# Substitutions in a nanobody against an alphaproteobacterial toxin

The target is a toxin from Alphaproteobacteria.

Target sequence: MPVKRTPQAEADLINIFLESAQRFGTKQAEIYAAKLSACFELLETMPSMARERLEISPPVRVHFHGSHVIVYAVEGDDILLLRVLHERRDWERELQ

Starting nanobody, numbered sequentially along its chain: QLQLVESGGGLVQAGGSMRLSCAASGTNIVLAMGWHRQAPGKQRELVARIYKDTTTYDDSVKGRFTISRDNTKNTVYLQMNSLKVEDTAVYYCAAAGIPEGGGEHLRLYWGQGTQVTVSS

Computed backbone of the complex, before any changes:
């Protein structure tokens, strides 16, 4: 994968993909995975487009895409994916 | 592309044991592997999966089935003990991975399936 990610973010992506494939079929899961990857590429080109959330320790940036919340940090010219969580979950609590 | 080859299925008596194997070959980066099953007239359902040190089992197989993986061979195993007639199904190996050097997103790959029949 071209975007840097923590082990937790990698597990999140795998779980999203596998759950999507089970619920909606392989084709739809792959379409959504491609849309997420395109979103990560966009964030890499504009890392500061989402504001830094200082209320979270350590501070992170949060971008909403589809039904998921992308949590990332800026590392130099790149991003690091920290988590990818479902928007209907208590994701702010999970970041603490 | 990634190819998955299952082996180890067949006929077994209830209470017996069986081990399934699935080898992944190709240029893909394989992140997670697992087993699904489909009984006649039913939807394909998760049996077990493994990603690094994390395993997940369907409740119906916990304590009876064990998934393991040999990363040096990209091979996943399913040890099935205390088999029941309701375990009868086609068992499919599954892998979630990305194409090495070209792919940007996860893809799901399936094997051809191996029949497991548990007779009473």
């Amino acid at each position: 994968m071209p975007v840097k990610r923590t082990p937790q973010a990698e597990a999140d992506l795998i779980n999203i993909f596998l759950e999507s494939a089970q619920r909606f079929g392989t084709k739809q899961a792959e379409i959504y995975a491609a849309k997420l990857s395109a979103c990560f590429e966009l964030l890499e080109t504009m890392p500061s487009m989402a504001r830094e959330r200082l209320e979270i320790s350590p501070p992170v940036r949060v971008h909403f895409h589809g039904s998921h919340v992308i949590v990332y940090a800026v590392e130099g010219d790149d991003i690091l994916l920290l988590r990818v969580l479902h928007e209907r979950r208590d994701w702010e609590r999970e970041l603490q | 592309q990634l190819q998955l080859v299952e082996s180890g299925g067949g006929l077994v008596q209830a209470g017996g044991s069986m081990r399934l194997s699935c080898a992944a070959s190709g240029t893909n980066i394989v992140l997670a592997m697992g087993w699904h099953r489909q009984a006649p007239g039913k939807q394909r359902e998760l049996v077990a999966r493994i990603y690094k040190d994390t395993t997940t089992y369907d409740d119906s197989v916990k304590g009876r089935f064990t998934i393991s993986r040999d990363n040096t061979k990209n091979t996943v195993y399913l040890q099935m003990n205390s088999l029941k007639v309701e375990d009868t199904a086609v068992y499919y190996c599954a892998a979630a991975g990305i194409p090495e050097g070209g792919g940007e997103h996860l893809r799901l790959y399936w094997g051809q399936g191996t029949q497991v029949t548990v007779s009473s």

All structures and effects on binding described here are computed predictions, not laboratory measurements.

## Design 1: L108W

L108W, in the binder's CDR3, is predicted to be beneficial and becomes the running best. Leucine touches target Phe17 and forms a backbone hydrogen bond to Glu30. Tryptophan keeps both and spreads across the target's helical residues Leu18, Ala21, Thr26 and Glu30, so its broad ring probably covers surface that leucine leaves exposed. Elsewhere, binder Ala32 and Tyr51 gain contact with target Leu18, although Tyr51 loses its hydrogen bond to target Glu10.

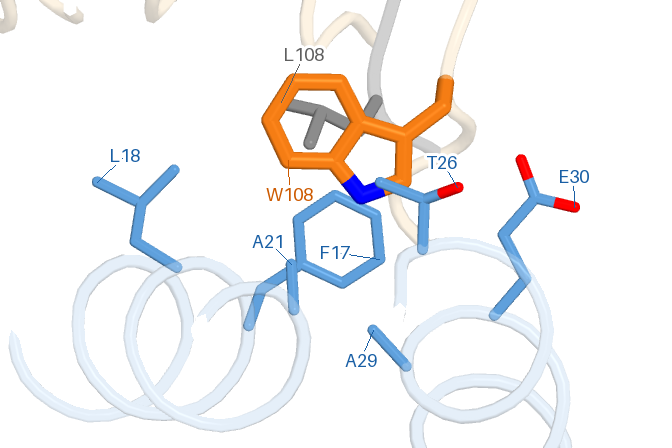
L108W with the old side chain in gray, the new one in orange, and target residues including Phe17, Leu18 and Glu30 in blue. These views use one predicted model apiece and draw its polar contacts as dashes; the text counts only contacts that most of the models share.

## Design 2: H105D

With H105D in CDR3, the modelled interaction gets much weaker, and design 1 remains the running best. Histidine rests against Ala33, Ala34 and Ser37 on a target helix, whereas the aspartate variant cannot be placed reliably. A negative charge may be unwelcome on this patch, which lies between target Glu30 and Glu41.

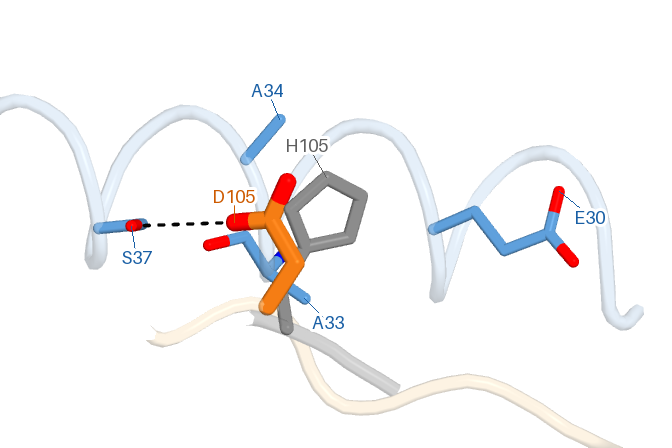
H105D beside target Glu30, Ala33, Ala34 and Ser37.

## Design 3: R107K

The CDR3 substitution R107K is predicted to be neutral and is not carried forward. Lysine lies against target Glu30 just as arginine does. Both offer a long, positively charged side chain to an acidic neighbor, which may be why they are interchangeable here.

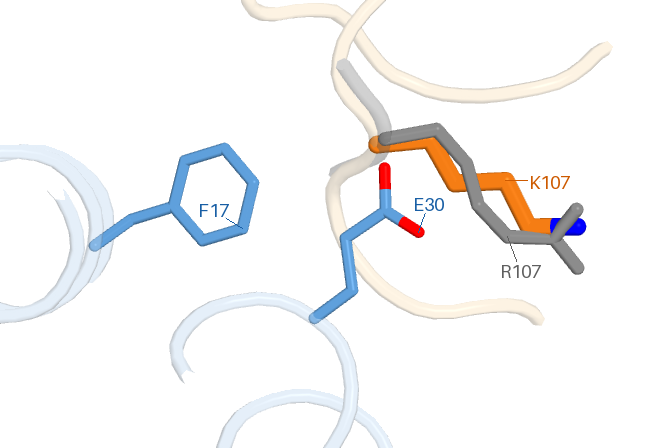
R107K with target Phe17 and Glu30.

## Design 4: A32F and L106F

Combining A32F in CDR1 with L106F in CDR3 is predicted to be strongly deleterious, so both are dropped. In the running best, binder Ala32 meets target Leu18, and binder Leu106 meets target Ile14 and Phe17. The variant has no dependable bound arrangement. The larger rings may crowd this helix, but neither can be blamed individually.

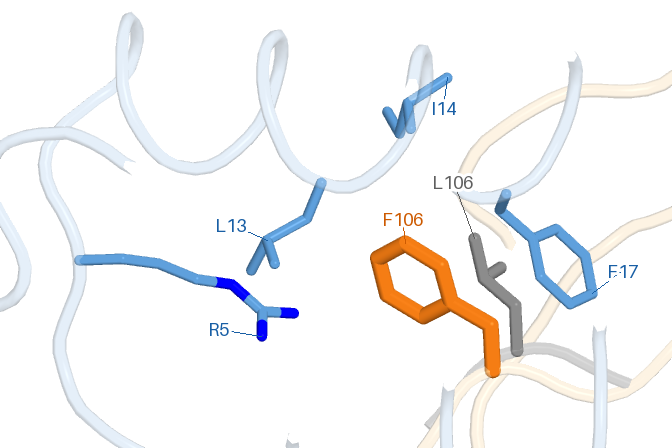
L106F among target Arg5, Leu13, Ile14 and Phe17.

## Design 5: Y51V

Y51V, in CDR2, weakens the modelled interaction, and tyrosine stays. Its ring lies over target Ile14 and Leu18, which valine only grazes. Binder His105 also loses target Ser37. Valine is hydrophobic but apparently too short to cover this nonpolar patch.

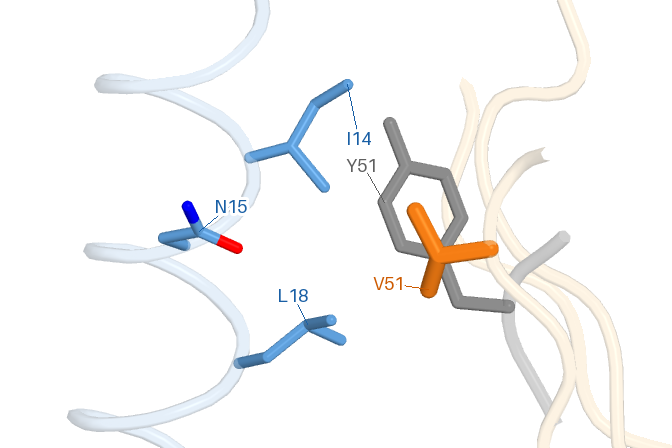
Y51V facing target Ile14, Asn15 and Leu18.

## Design 6: E104I and W108P

The CDR3 pair E104I and W108P is predicted to be highly deleterious and is discarded. Binder Glu104 touches target Pro2 near the similarly charged Glu41, while binder Trp108 covers the surface around target Phe17. No reliable complex emerges for the variant. Proline removes both the large ring and the backbone amide hydrogen, a plausible cause, although its effect is not separated from that of isoleucine.

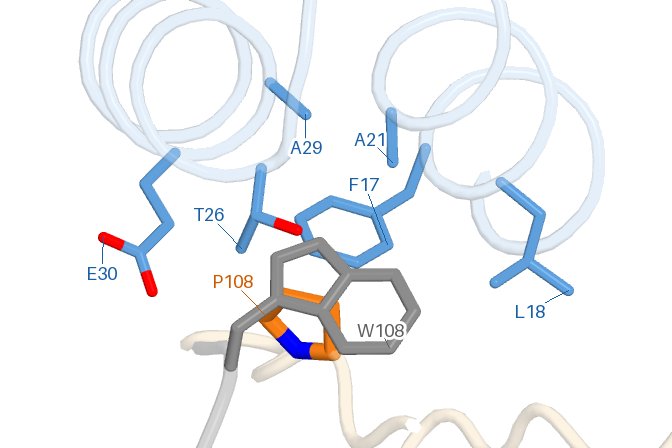
W108P with target residues including Phe17, Ala21 and Glu30.

## Design 7: A32L and E104D

A32L in CDR1 and E104D in CDR3 together leave the modelled interaction about the same, and neither is kept. Leucine preserves alanine's contact with target Leu18. Aspartate loses target Pro2 and still holds a negative charge near Glu41. Binder Tyr51 gains a hydrogen bond, and Lys52 a salt bridge, to target Glu10, but losses elsewhere, including Tyr51's contact with target Leu18, may offset them.

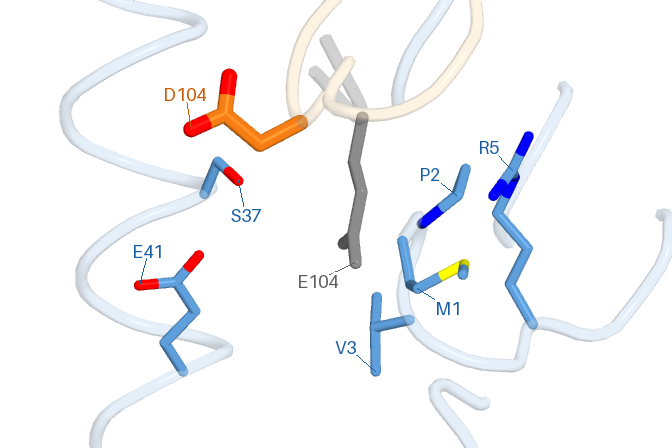
E104D near target Pro2, Val3, Arg5 and Glu41.

## Design 8: R49F and Y51F

When CDR2 takes both R49F and Y51F, the modelled interaction gets far weaker, leaving design 1 as the running best. Both original residues touch target Leu18, and the tyrosine also touches Ile14. The variant's position on the target is uncertain. Losing arginine's charge or tyrosine's hydroxyl could matter, but this pair cannot tell us which.

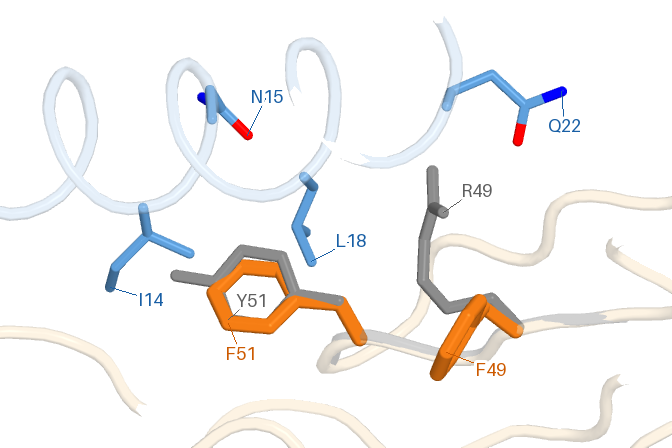
R49F and Y51F laid onto the earlier design's pose, with target Ile14, Asn15, Leu18 and Gln22.

## Design 9: E100R

E100R, in CDR3, is predicted to be beneficial and joins L108W in the running best. Neither side chain makes a consistent target contact, and the only change elsewhere is that binder Arg107 loosens from target Glu30. The contacts therefore do not explain the gain. Reversing the charge might suit the site's acidic residues at long range, or alter the loop's preferred shape.

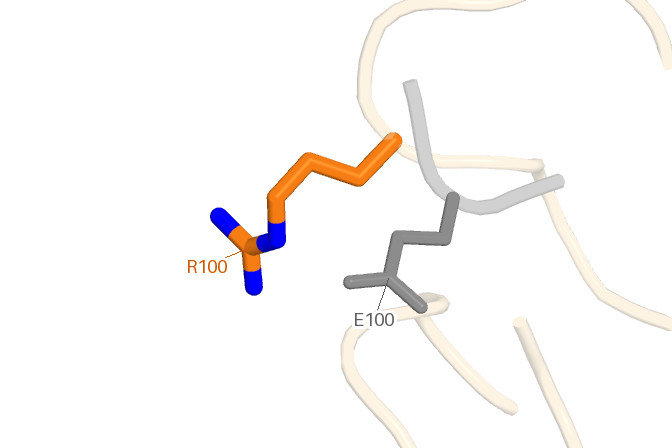
E100R, with no target residue close enough to be drawn.

## Design 10: H105D

Made on the new running best, H105D is again predicted to be strongly deleterious and is rejected. This time aspartate can be placed: it touches target Ala34 and hydrogen bonds to Ser37, but gives up histidine's contact with Ala33. The new bond probably does not repay the cost of partly burying a carboxylate on an acid-flanked patch.

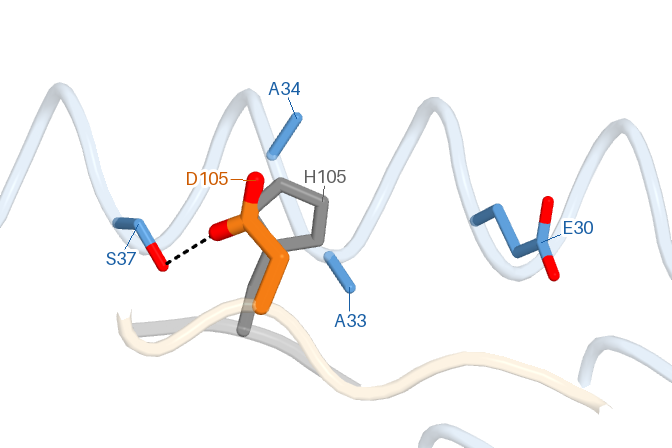
H105D against target Glu30, Ala33, Ala34 and Ser37.

## Design 11: R107Y

R107Y makes the modelled interaction much weaker, so arginine is retained. In the running best it only brushes target Phe17 and Glu30, and tyrosine actually makes firmer contact with Glu30. Contact alone cannot account for the loss. Since lysine is tolerated in design 3, positive charge is likely to be what matters at this CDR3 position.

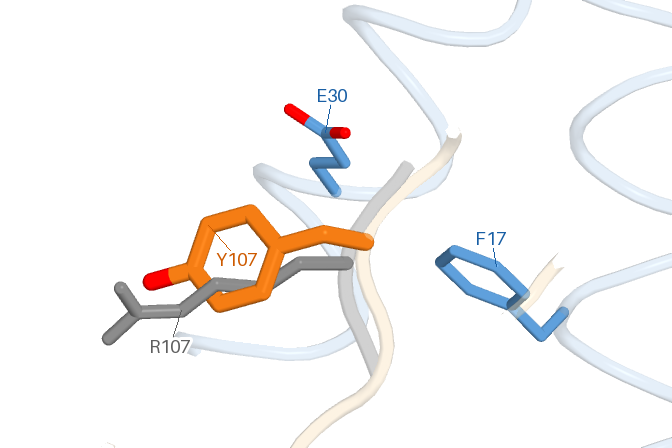
R107Y next to target Phe17 and Glu30.

## Design 12: H105N

The substitution H105N is predicted to be deleterious and is set aside. Asparagine keeps histidine's contacts with target Ala33 and Ala34 and hydrogen bonds to Ser37. However, binder Tyr51 loses target Leu18, and binder Glu104 loses target Pro2. The penalty is smaller than for the similarly shaped aspartate, which supports the idea that negative charge adds a cost of its own.

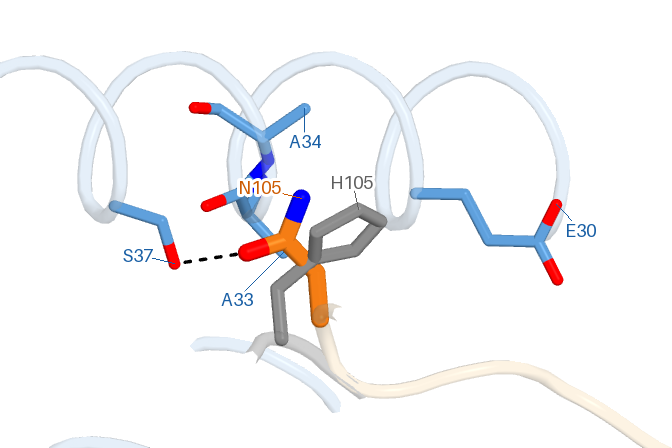
H105N alongside target Glu30, Ala33, Ala34 and Ser37.

## Design 13: W108L

Restoring the starting residue with W108L weakens the modelled interaction, and tryptophan stays. Leucine still reaches target Phe17 and Thr26 and keeps the backbone hydrogen bond to Glu30, but no longer covers Leu18 or Ala21. Binder Ala32 and Tyr51 also lose target Leu18. This mirrors design 1 and suggests that tryptophan helps seat the other loops.

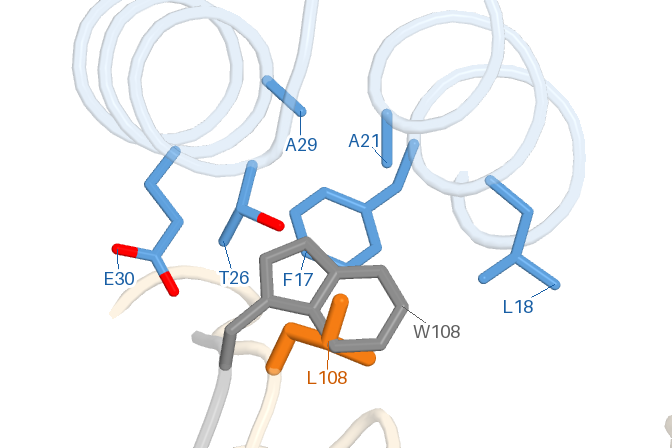
W108L with target Phe17, Leu18, Ala21, Thr26 and Glu30.

## Design 14: H105L and R107L

Together, H105L and R107L are predicted to be highly deleterious, and the running best is unchanged. Binder Leu105 keeps target Ala33 and Ala34 but loses Ser37, while binder Leu107 presses against target Glu30. A new salt bridge from binder Glu104 to target Arg5 does not rescue the design. Loss of charge at 107 would fit the tyrosine result, though either leucine could contribute.

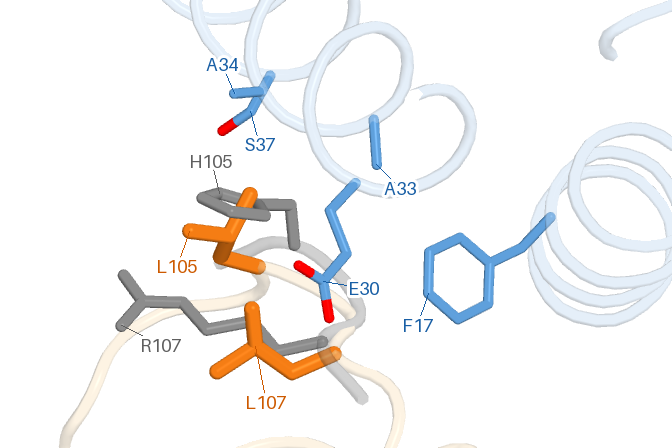
H105L and R107L with target Phe17, Glu30, Ala33, Ala34 and Ser37.

## Design 15: H105P and R107K

At the same positions, H105P with R107K is predicted to be neutral and is not adopted. Proline touches target Ala33, Ala34 and Ser37 as histidine does, and lysine, like arginine, only skims target Phe17 and Glu30. At least alongside lysine, a compact ring seems sufficient at 105, suggesting that fit matters more there than side-chain hydrogen bonding.

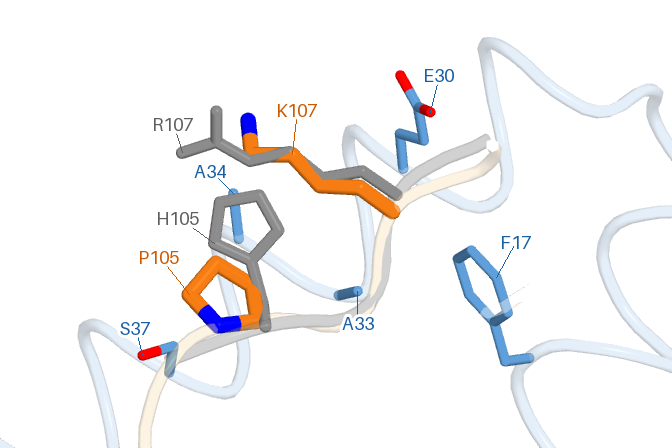
H105P and R107K beside target Phe17, Glu30, Ala33, Ala34 and Ser37.

## Design 16: H105W

The modelled interaction gets weaker with H105W, so histidine remains. Tryptophan keeps target Ser37 and reaches Leu13, but leaves Ala33 and Ala34. Its neighbor in the binder, Glu104, also loses target Pro2. The ring that suits position 108 appears too large to settle on the alanine patch.

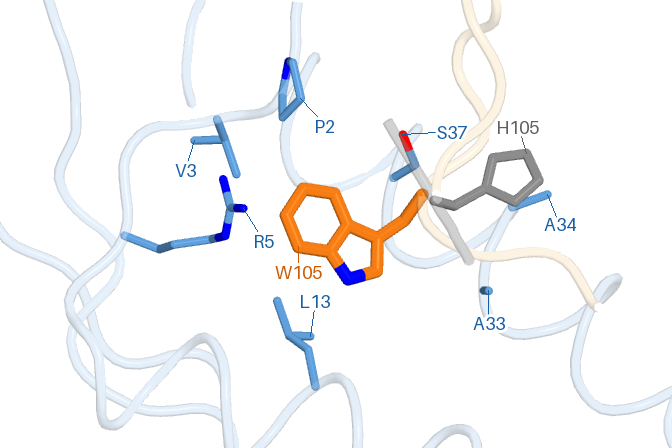
H105W with target residues including Leu13, Ala33, Ala34 and Ser37.

## Design 17: I98L and E104L

I98L and E104L, both in CDR3, strengthen the modelled interaction and are carried into the running best. Binder Ile98 has no consistent partner, whereas Leu98 touches target Arg5. At 104, glutamate contacts target Pro2 and hydrogen bonds to the backbone of Val3. Leucine instead nestles among the target's strand residues Val3, Arg5 and Leu81 and its helical residues Leu13 and Phe40.

Binder Leu106 also gains target Leu13, and binder Trp108 adds a hydrogen bond to the backbone of target Thr26. Filling a largely hydrophobic pocket is a plausible explanation, but neither substitution is tried alone, so the credit belongs to the pair.

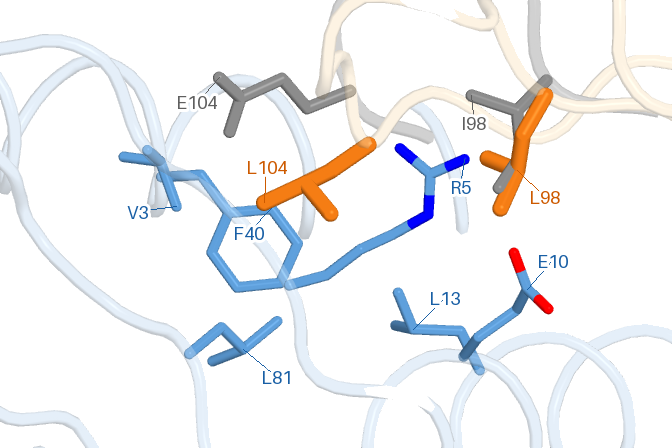
I98L and E104L, with the old binder laid onto the new pose, near target Val3, Arg5, Leu13, Phe40 and Leu81.

## Design 18: W108N

W108N is predicted to be strongly deleterious and is not kept. Tryptophan spans target Phe17, Leu18, Ala21, Thr26 and Glu30, while the asparagine variant finds no convincing placement. Asparagine can form hydrogen bonds, but is probably too small and polar to replace the ring on this surface.

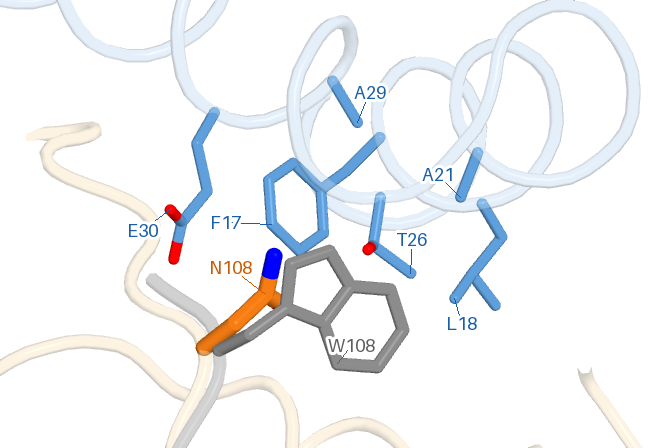
W108N laid onto the earlier design's pose, with target Phe17, Leu18, Thr26 and Glu30.

## Design 19: G102W and W108R

With G102W and W108R in CDR3, the modelled interaction gets far weaker, and both are rejected. Binder Gly102 lies just within reach of target Val3, Lys4 and Arg5, and the variant yields no trustworthy complex. Losing binder Trp108 could suffice, given the other results at that position, though replacing a flexible glycine with a bulky residue might also disturb the loop.

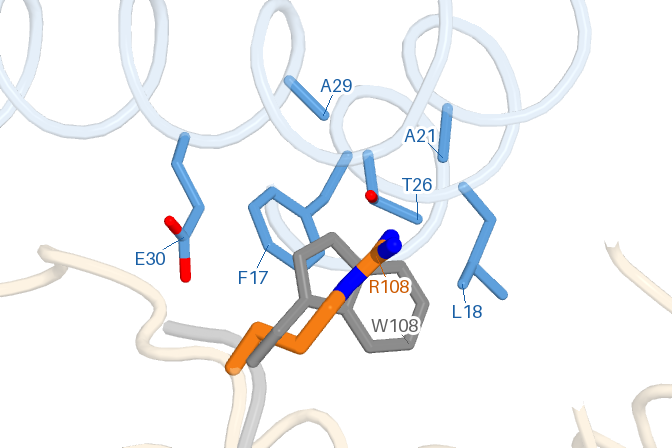
W108R laid onto the earlier design's pose, with target Phe17, Ala21, Thr26 and Glu30.

## The final design: I98L, E100R, E104L and L108W

Design 17 is the best overall. Its modelled interaction is far stronger than that of the starting nanobody, and its interface is predicted with moderate confidence.

Final sequence: QLQLVESGGGLVQAGGSMRLSCAASGTNIVLAMGWHRQAPGKQRELVARIYKDTTTYDDSVKGRFTISRDNTKNTVYLQMNSLKVEDTAVYYCAAAGLPRGGGLHLRWYWGQGTQVTVSS

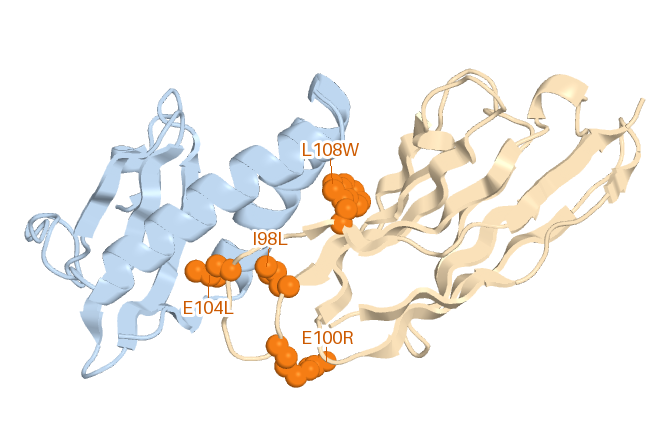
The whole final complex, with the target in pale blue, the binder in pale orange and the side chains that differ from the start as orange spheres.

## What this target wants from a binder

The predictions favor a mostly hydrophobic interface carried by CDR3. Tryptophan is the best residue tried at binder position 108, where it covers the target surface around Phe17, Leu18 and Ala21. Leucine at 104, favored together with leucine at 98, fills the pocket lined by target Val3, Leu13, Phe40 and Leu81. Binder Leu106 and Tyr51 cover the helix around target Ile14, and position 51 appears to need more reach than valine offers.

At binder position 105, the predictions favor a compact ring against target Ala33, Ala34 and Ser37: histidine, or proline when paired with Lys107. They also prefer a positive side chain at 107, near target Glu30, and arginine over glutamate at 100.

The substitutions to avoid are replacements of Trp108, aspartate, asparagine or tryptophan at 105, and loss of the charge at 107. Paired phenylalanines at 32 and 106, or at 49 and 51, also fare poorly. In these models, an added hydrogen bond or salt bridge does not by itself make a better design.